# Mutating a minibinder against a TetR family regulator

A lone phenylalanine lay among the threonines, charged side chains and scattered hydrophobic residues of a helical binding site. The site belonged to a TetR family transcription regulator from Lactobacillaceae, the target of a 70-residue minibinder. All structures here were predicted, and every verdict on binding was computed from them rather than measured.

Target sequence: MRKDAQINQQKILTAARQLFAARSIETVSMKDIATAAGIGPGTLYRHYAHKSTLCLALVTDRVATFIKTNQVYLTTTSVGAAARFDHVIGEYLAIREHNMALLMNVEAGEPGRRQFYQSELYQQLCDLLTQLVRDLKPTLSKPACEFQADMLIAMLKGTSYAFQRQWRGRSQSELLAQLHALMVTE

Starting binder: MKIEKFDYSNPKPTPEDVIKFLMRFASSREEAEEFLKRYAEKYGPKSTYTLPEVADLVEELAEENKKKRQ

Computed backbone of the complex, before any changes:
């Protein structure tokens, strides 16, 4: 990436982060972000085609760090598979809680939704959760573990997560206990 | 050992935040502290880290400990 493009990218991300902290994401336009970043609208759109791709950029390092450090955790820990499940899913619930607005905007909007699902980041998330299921269910085929990992992600997508937290009123600890009961079998 | 939750939403973890996280992958706080000290001697001391750097530190510590078990 050229140096001037890196400078503009950082201006955009900084402006977006500040505006989204001050106002709901739905009320912040791409024009508002370009103005706050001190760049032209054309320059902004060359970096981020839509608000959804900008929201994805704002969570990428957070999600990537979660994935990578838990990949290491699964290869270095001595605790049993059930405790590994509780640890990894507990941290995943925290990611969903702390980034709910950003992730809902990624998941609801094109092209950010497609970009996320087609990304190496998403594949790494799938791989992490597939390994978690394989540890729990060592006799299950890899494709079946992949399906169950897909369903874990689907159950915890923004609208589903928000429904459980906000409409059903379930705490994060209650959600973890229910996911444990659903997935962890003797 | 009690695992303290890491704040993935903090873009600028401090050395203390990093040491506490590294303790998940180390046998003691002292091991985590010595590891970060060696990292700082090699790359320079820092008042804050980035999340990608935290991930790199975790990977490097895990690789060091894998070699020790050989």
């Amino acid at each position: 990436m050229r140096k001037d493009a890196q400078i503009n990218q950082q201006k955009i991300l900084t402006a977006a982060r500040q505006l989204f902290a001050a106002r709901s994401i739905e009320t912040v336009s791409m024009k508002d972000i370009a103005t706050a970043a001190g760049i032209g609208p054309g320059t902004l759109y060359r970096h981020y085609a839509h608000k959804s791709t900008l929201c994805l950029a704002l969570v990428t390092d957070r999600v990537a760090t979660f994935i990578k450090t838990n990949q290491v955790y699964l290869t270095t820990t001595s605790v049993g598979a059930a405790a590994r499940f509780d640890h990894v899913i507990g941290e995943y619930l925290a990611i969903r809680e702390h980034n709910m607005a950003l992730l809902m905007n990624v998941e609801a909007g094109e092209p950010g939704r497609r970009q996320f699902y087609q990304s190496e980041l998403y594949q790494q998330l799938c791989d992490l959760l597939t390994q978690l299921v394989r540890d729990l269910k060592p006799t299950l085929s890899k494709p079946a573990c992949e399906f169950q990992a897909d369903m874990l992600i689907a159950m915890l997508k923004g609208t589903s997560y928000a429904f459980q937290r906000q409409w059903r009123g379930r705490s994060q600890s209650e959600l973890l206990a229910q996911l444990h009961a659903l997935m962890v079998t003797e | 050992m009690k695992i303290e939750k890491f704040d993935y939403s903090n873009p600028k973890p401090t050395p203390e935040d990093v040491i506490k996280f590294l303790m998940r992958f180390a046998s003691s706080r002292e091991e985590a502290e010595e590891f970060l000290k060696r990292y700082a001697e090699k790359y320079g001391p820092k008042s804050t880290y980035t999340l990608p750097e935290v991930a790199d530190l975790v990977e490097e510590l895990a690789e060091e400990n894998k070699k020790k078990r050989q």

That phenylalanine, target F66, met Y8 on a binder loop. The binder's first helix set F21, R24 and F25 against target T69, V72, Y73 and E91, while its third helix ran along the target from D61 to V72. Each step mutated the working design, meaning the best binder found up to that point.

## Step 1: F6->L + R24->Y

In the binder's loop, F6 grazed target E91, and R24 on helix 1 formed a salt bridge with the same glutamate. Of the two, the working design and this variant, the better predicted binder was the working design, by far. The variant could not be placed reliably on the target and was dropped. Losing the salt bridge may have mattered, but its effect could not be separated from those of the new side chains.

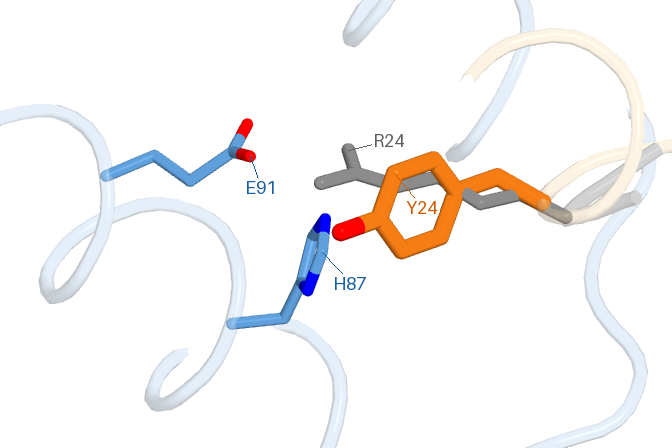
R24->Y is overlaid on the earlier pose, with the old side chain gray, the new one orange, and target H87 and E91 blue. Only one of the repeated predictions is pictured each time, with dashes for its possible hydrogen bonds; the text counts only contacts that most of the models share.

## Step 2: Y8->R + E59->F

Binder Y8 packed against target T65, F66, E91 and I95 and hydrogen-bonded to T69 and E91. On helix 3, binder E59 made a salt bridge with target K68. Following these mutations, the binder was predicted to bind far less tightly, and both were discarded. No dependable complex emerged. Arginine plausibly made a poor substitute for a ring in a partly hydrophobic pocket, though the other mutation could have contributed.

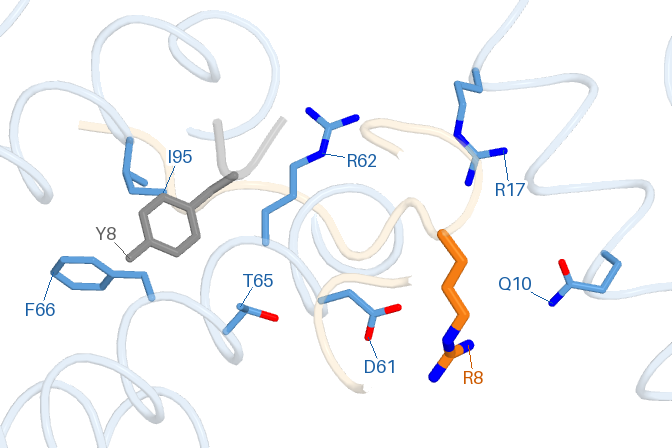
Y8->R is overlaid on the earlier pose near target R62, T65, F66 and I95.

## Step 3: K12->N + R24->I

The binder's loop residue K12 had no lasting target contact, while R24 still paired with target E91. The variant was expected to bind better and became the working design. N12 stayed clear of the target, but I24 now rested against target Y73. Trading a flexible charge pair for hydrophobic packing was the likelier source of the gain. The salt bridge was evidently dispensable here, so its loss alone hardly explained step 1.

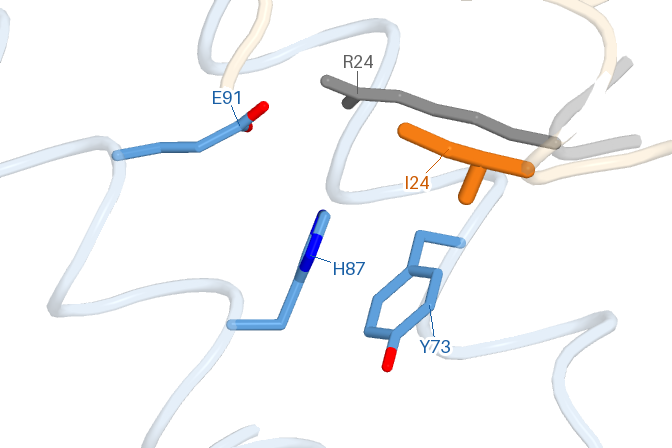
R24->I is shown with target Y73, H87 and E91.

## Step 4: K5->H

K5, in the binder's loop, lay against target G90, E91 and A94. Between the working design and this variant, the prediction favored neither, so lysine stayed. H5 kept the contacts with target G90 and E91 and exchanged A94 for H87, apparently an even trade.

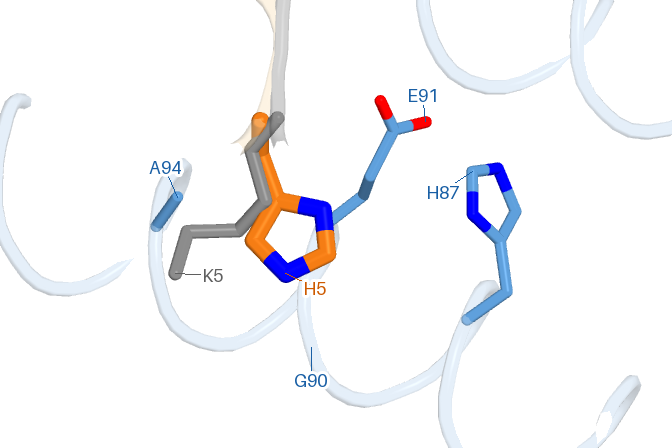
K5->H appears beside target H87, G90, E91 and A94.

## Step 5: E59->L

Binder E59 on helix 3 both leaned on target K68 and paired with its charge. Following E59->L, the binder was predicted to hold the target more tightly, and the mutation was kept. L59 lost the salt bridge and only brushed target V72, so the contacts did not explain the gain. Exposed salt bridges are often worth little, and leucine suits a helix well, which may have helped.

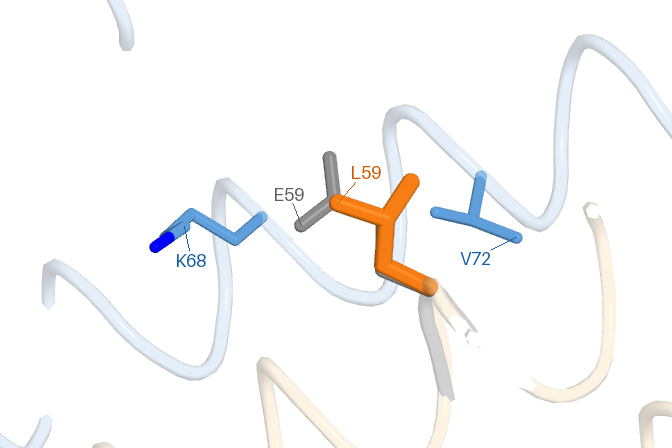
E59->L is shown with target K68 and V72.

## Step 6: K2->T + S9->F + L51->Q + P52->R

In the binder's loop, K2 skimmed target S173 and S9 rested on target H98. On helix 3, P52 touched target D61, while L51 packed against target D61, R62 and T65 and made a backbone hydrogen bond to T65. The variant was expected to bind far worse and was set aside. It had no trustworthy binding position. Crowding by F9 or the loss of leucine packing could have been responsible, but neither was tested alone.

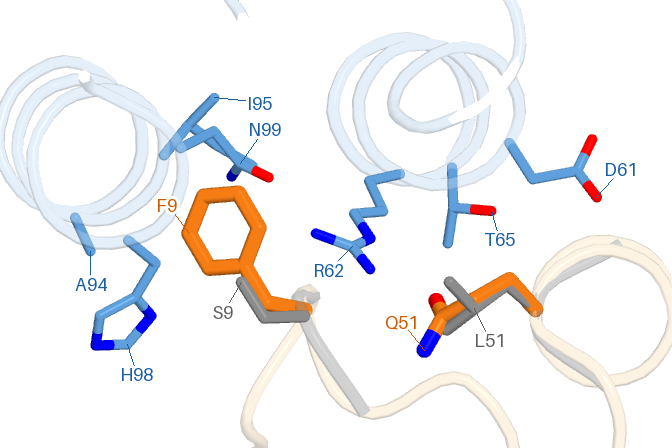
S9->F + L51->Q is overlaid on the earlier pose near target D61, R62, T65 and H98.

## Step 7: D7->H + L51->D

The binder's loop residue D7 made glancing contact with target H98, and L51 lay across target D61, R62 and T65. Of the two designs, the working design was by far the stronger predicted binder, and it stayed. The variant's placement was uncertain. An aspartate beside target D61 would bring like charges together, a plausible penalty, although H7 may have shared the blame.

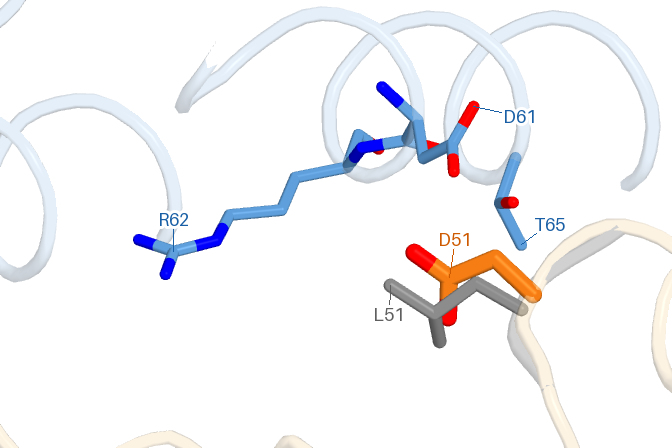
L51->D is overlaid on the earlier pose beside target D61, R62 and T65.

## Step 8: K5->P + F21->L + Y43->H + P45->K

Binder K5 contacted target G90, E91 and A94, and F21 on helix 1 pressed against target T69. Binder Y43 on helix 2 and P45 in a loop had no consistent target partner. With these mutations, the binder was modelled to bind more tightly, and all four were carried forward.

P5 rested on target E91, and L21 only just reached target T69. Elsewhere in the binder, F6 gained a backbone hydrogen bond to target E91, V54 met target T65, and Y8 gained packing against target T69 as F25 lost it. This suggested that the interface had resettled, with no single mutation clearly responsible.

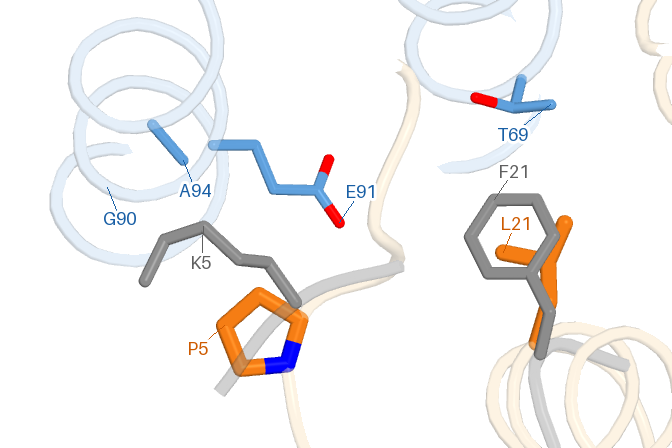
K5->P + F21->L is shown with target T69, G90, E91 and A94.

## Step 9: P5->K + F25->M

Binder P5 sat against target E91, and F25 on helix 1 covered target V72 and Y73. The variant was expected to bind much worse and was rejected. No convincing bound arrangement was found. Since earlier designs had accommodated K5, suspicion fell on the methionine, which lacks the broad, rigid face that phenylalanine offered this hydrophobic patch.

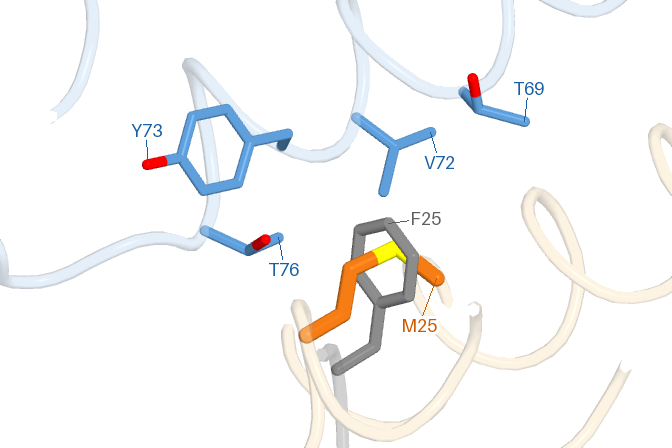
F25->M appears beside target T69, V72, Y73 and T76.

## Step 10: P5->K + L21->F + I24->N + L59->K

Binder P5, I24 and L59 packed against target E91, Y73 and V72 respectively, while L21 grazed target T69. Of the pair, the working design was the better computed binder by a wide margin and was retained. F21 regained its packing on target T69, but N24 lost target Y73, and both lysines made only faint contacts. Binder Y8 and V54 also stopped packing against target T69 and T65. Replacing two hydrophobic residues with polar ones probably undid earlier gains.

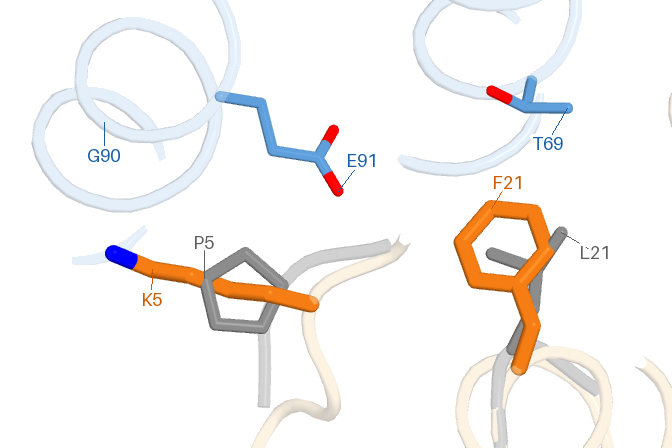
P5->K + L21->F is shown with target T69, G90 and E91.

## Step 11: A55->E

The small A55 on binder helix 3 nestled against target K68. Following A55->E, the binder was predicted to bind far less tightly, so alanine remained. E55 still touched target K68 but formed no salt bridge with it. Perhaps the space between the helices was too tight for a larger side chain that needed water around its charge. A nearby opposite charge did not guarantee a useful pair.

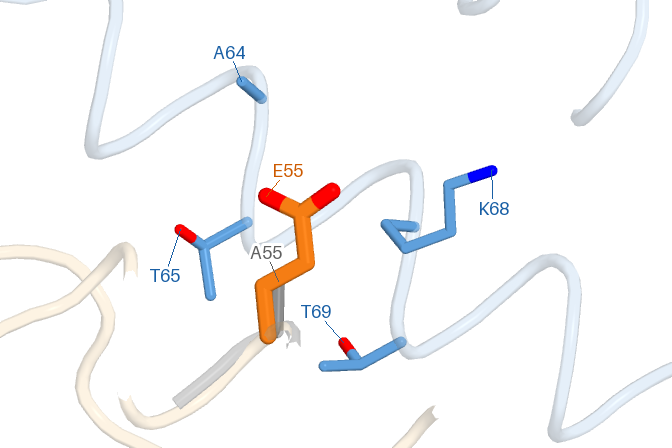
A55->E appears among target A64, T65, K68 and T69.

## Step 12: Y8->Q

Binder Y8 was surrounded by target T65, F66, T69, E91 and I95, with a hydrogen bond to T69. The variant was expected to bind far worse and was not kept. It could not be docked with any confidence. This single mutation isolated the tyrosine's importance: glutamine can also form hydrogen bonds, but presumably lacked the ring's reach and packing surface.

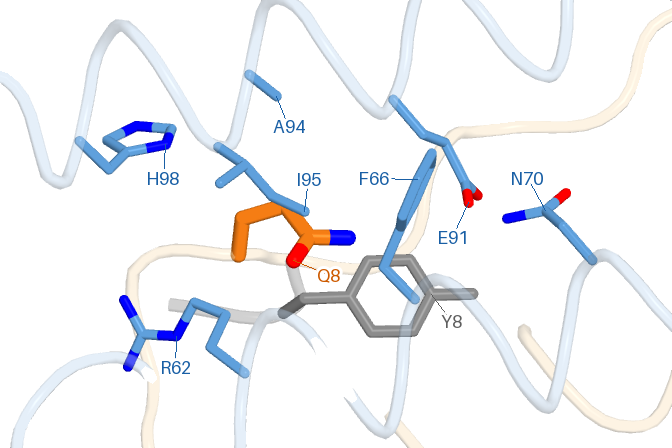
Y8->Q is shown with target F66, N70, E91 and I95.

## Step 13: P5->K + P11->E

In the binder's loop, P5 touched target E91, while P11 had no regular target contact. Of the two designs, the better predicted binder was the variant, which became the working design. E11 formed salt bridges with target R17 and R62 and packed against the latter. K5 lay on target G90 and hydrogen-bonded to its backbone, while binder F6 lost its bond to target E91. Engaging both arginines was a likely benefit, though either mutation could have contributed.

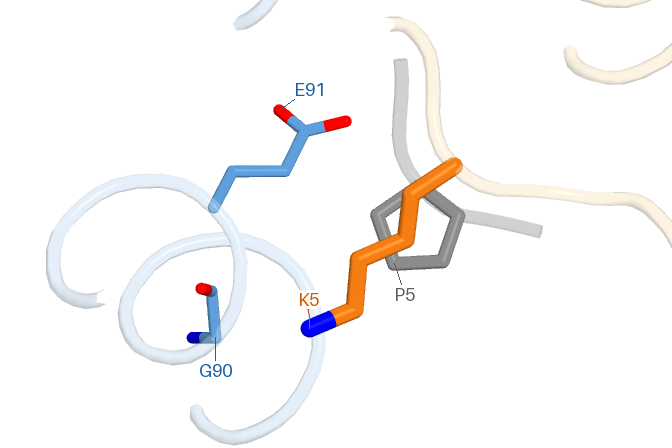
P5->K appears beside target G90 and E91.

## Step 14: Y8->W

Binder Y8 occupied the same pocket beside target F66 and I95, now hydrogen-bonding to both T69 and E91. After Y8->W, the binder was computed to bind much more weakly, and tyrosine stayed. The model gave no reliable complex. Being aromatic was apparently not enough, since tryptophan is bulkier and lacks the hydroxyl.

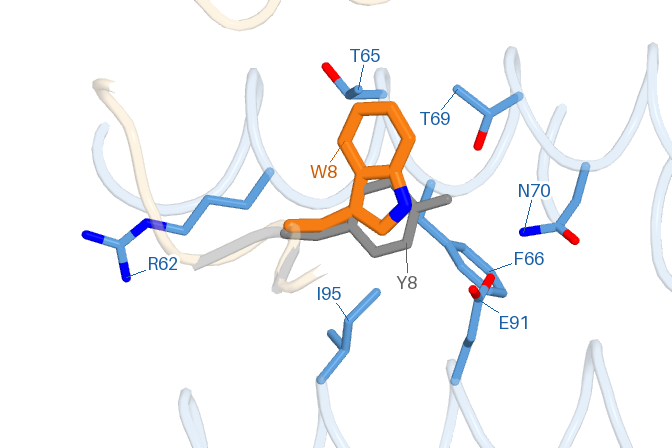
Y8->W is overlaid on the earlier pose among target T65, F66, T69, E91 and I95.

## Step 15: Y8->I + L59->Y

Binder Y8 held its pocket and both hydrogen bonds, while L59 lightly touched target V72. The variant was expected to bind far worse and was discarded. Its position on the target was unresolved. Short, branched isoleucine offered neither ring nor hydroxyl, consistent with the other replacements of Y8, while the effect of Y59 remained unknown.

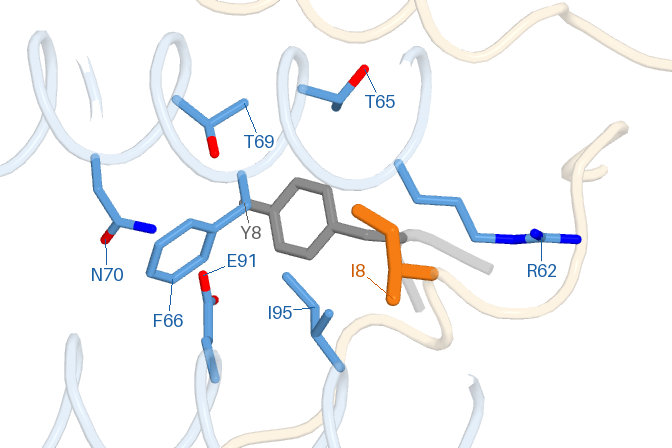
Y8->I is shown with target T65, F66, T69, E91 and I95.

## Step 16: S9->D + E11->P

Binder S9 rested on target H98 and hydrogen-bonded to N99, while binder E11 bridged target R17 and R62. Between the two, the prediction strongly favored the working design, which stood. D9 paired with target R62 and hydrogen-bonded to H98 and N99, and binder A62 reached target V72, but P11 made no lasting contact. The new contacts seemingly could not replace the glutamate's hold on both arginines, although aspartate may have carried its own cost.

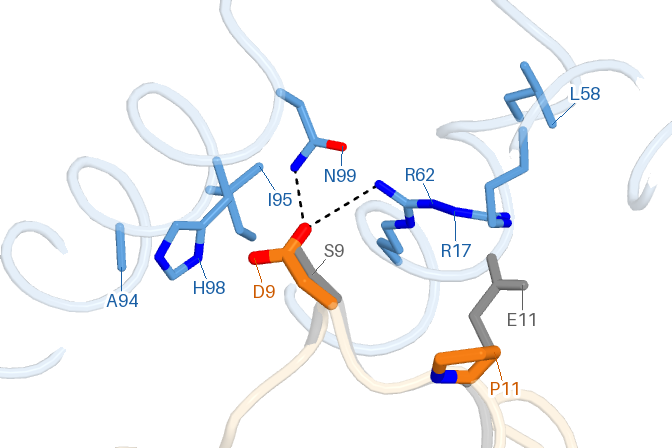
S9->D + E11->P appears with target R17, R62, H98 and N99.

## The resulting design

The best design came from step 13 and was predicted to bind far better than the start. It carried P11->E + K12->N + F21->L + R24->I + Y43->H + P45->K + E59->L.

Final binder: MKIEKFDYSNENPTPEDVIKLLMIFASSREEAEEFLKRYAEKHGKKSTYTLPEVADLVLELAEENKKKRQ

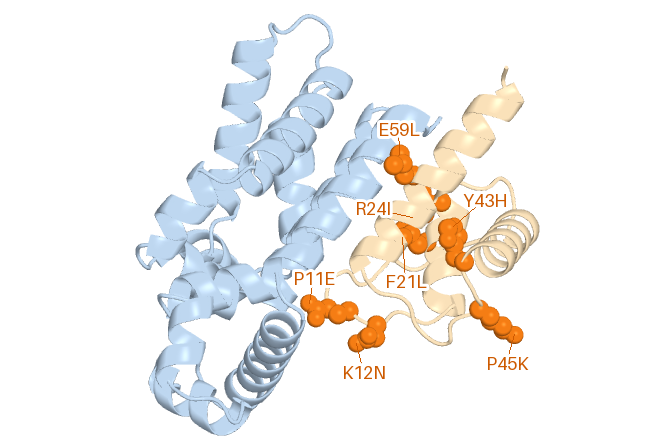
The whole final complex shows the target in pale blue, the binder in pale orange, and side chains that differ from the start as orange spheres.

## What this target wanted

Above all, the predictions favored tyrosine at binder position 8, packed beside target F66 and I95 and hydrogen-bonded to T69 and E91. Nearby, they favored serine at 9 against target H98 and N99, together with glutamate at 11 facing target R17 and R62.

Along the binder's helices, they favored hydrophobic side chains: I24 and F25 on the patch formed by target V72 and Y73, L51 against target D61, R62 and T65, a small alanine at 55, and leucine at 59. Binder P52, V54 and V58 added packing, though none was tested alone.

The clearest things to avoid were replacing Y8, even with tryptophan, and putting glutamate at 55. Combined mutations argued more tentatively against polar residues at 24 and 51, methionine at 25, and giving up E11.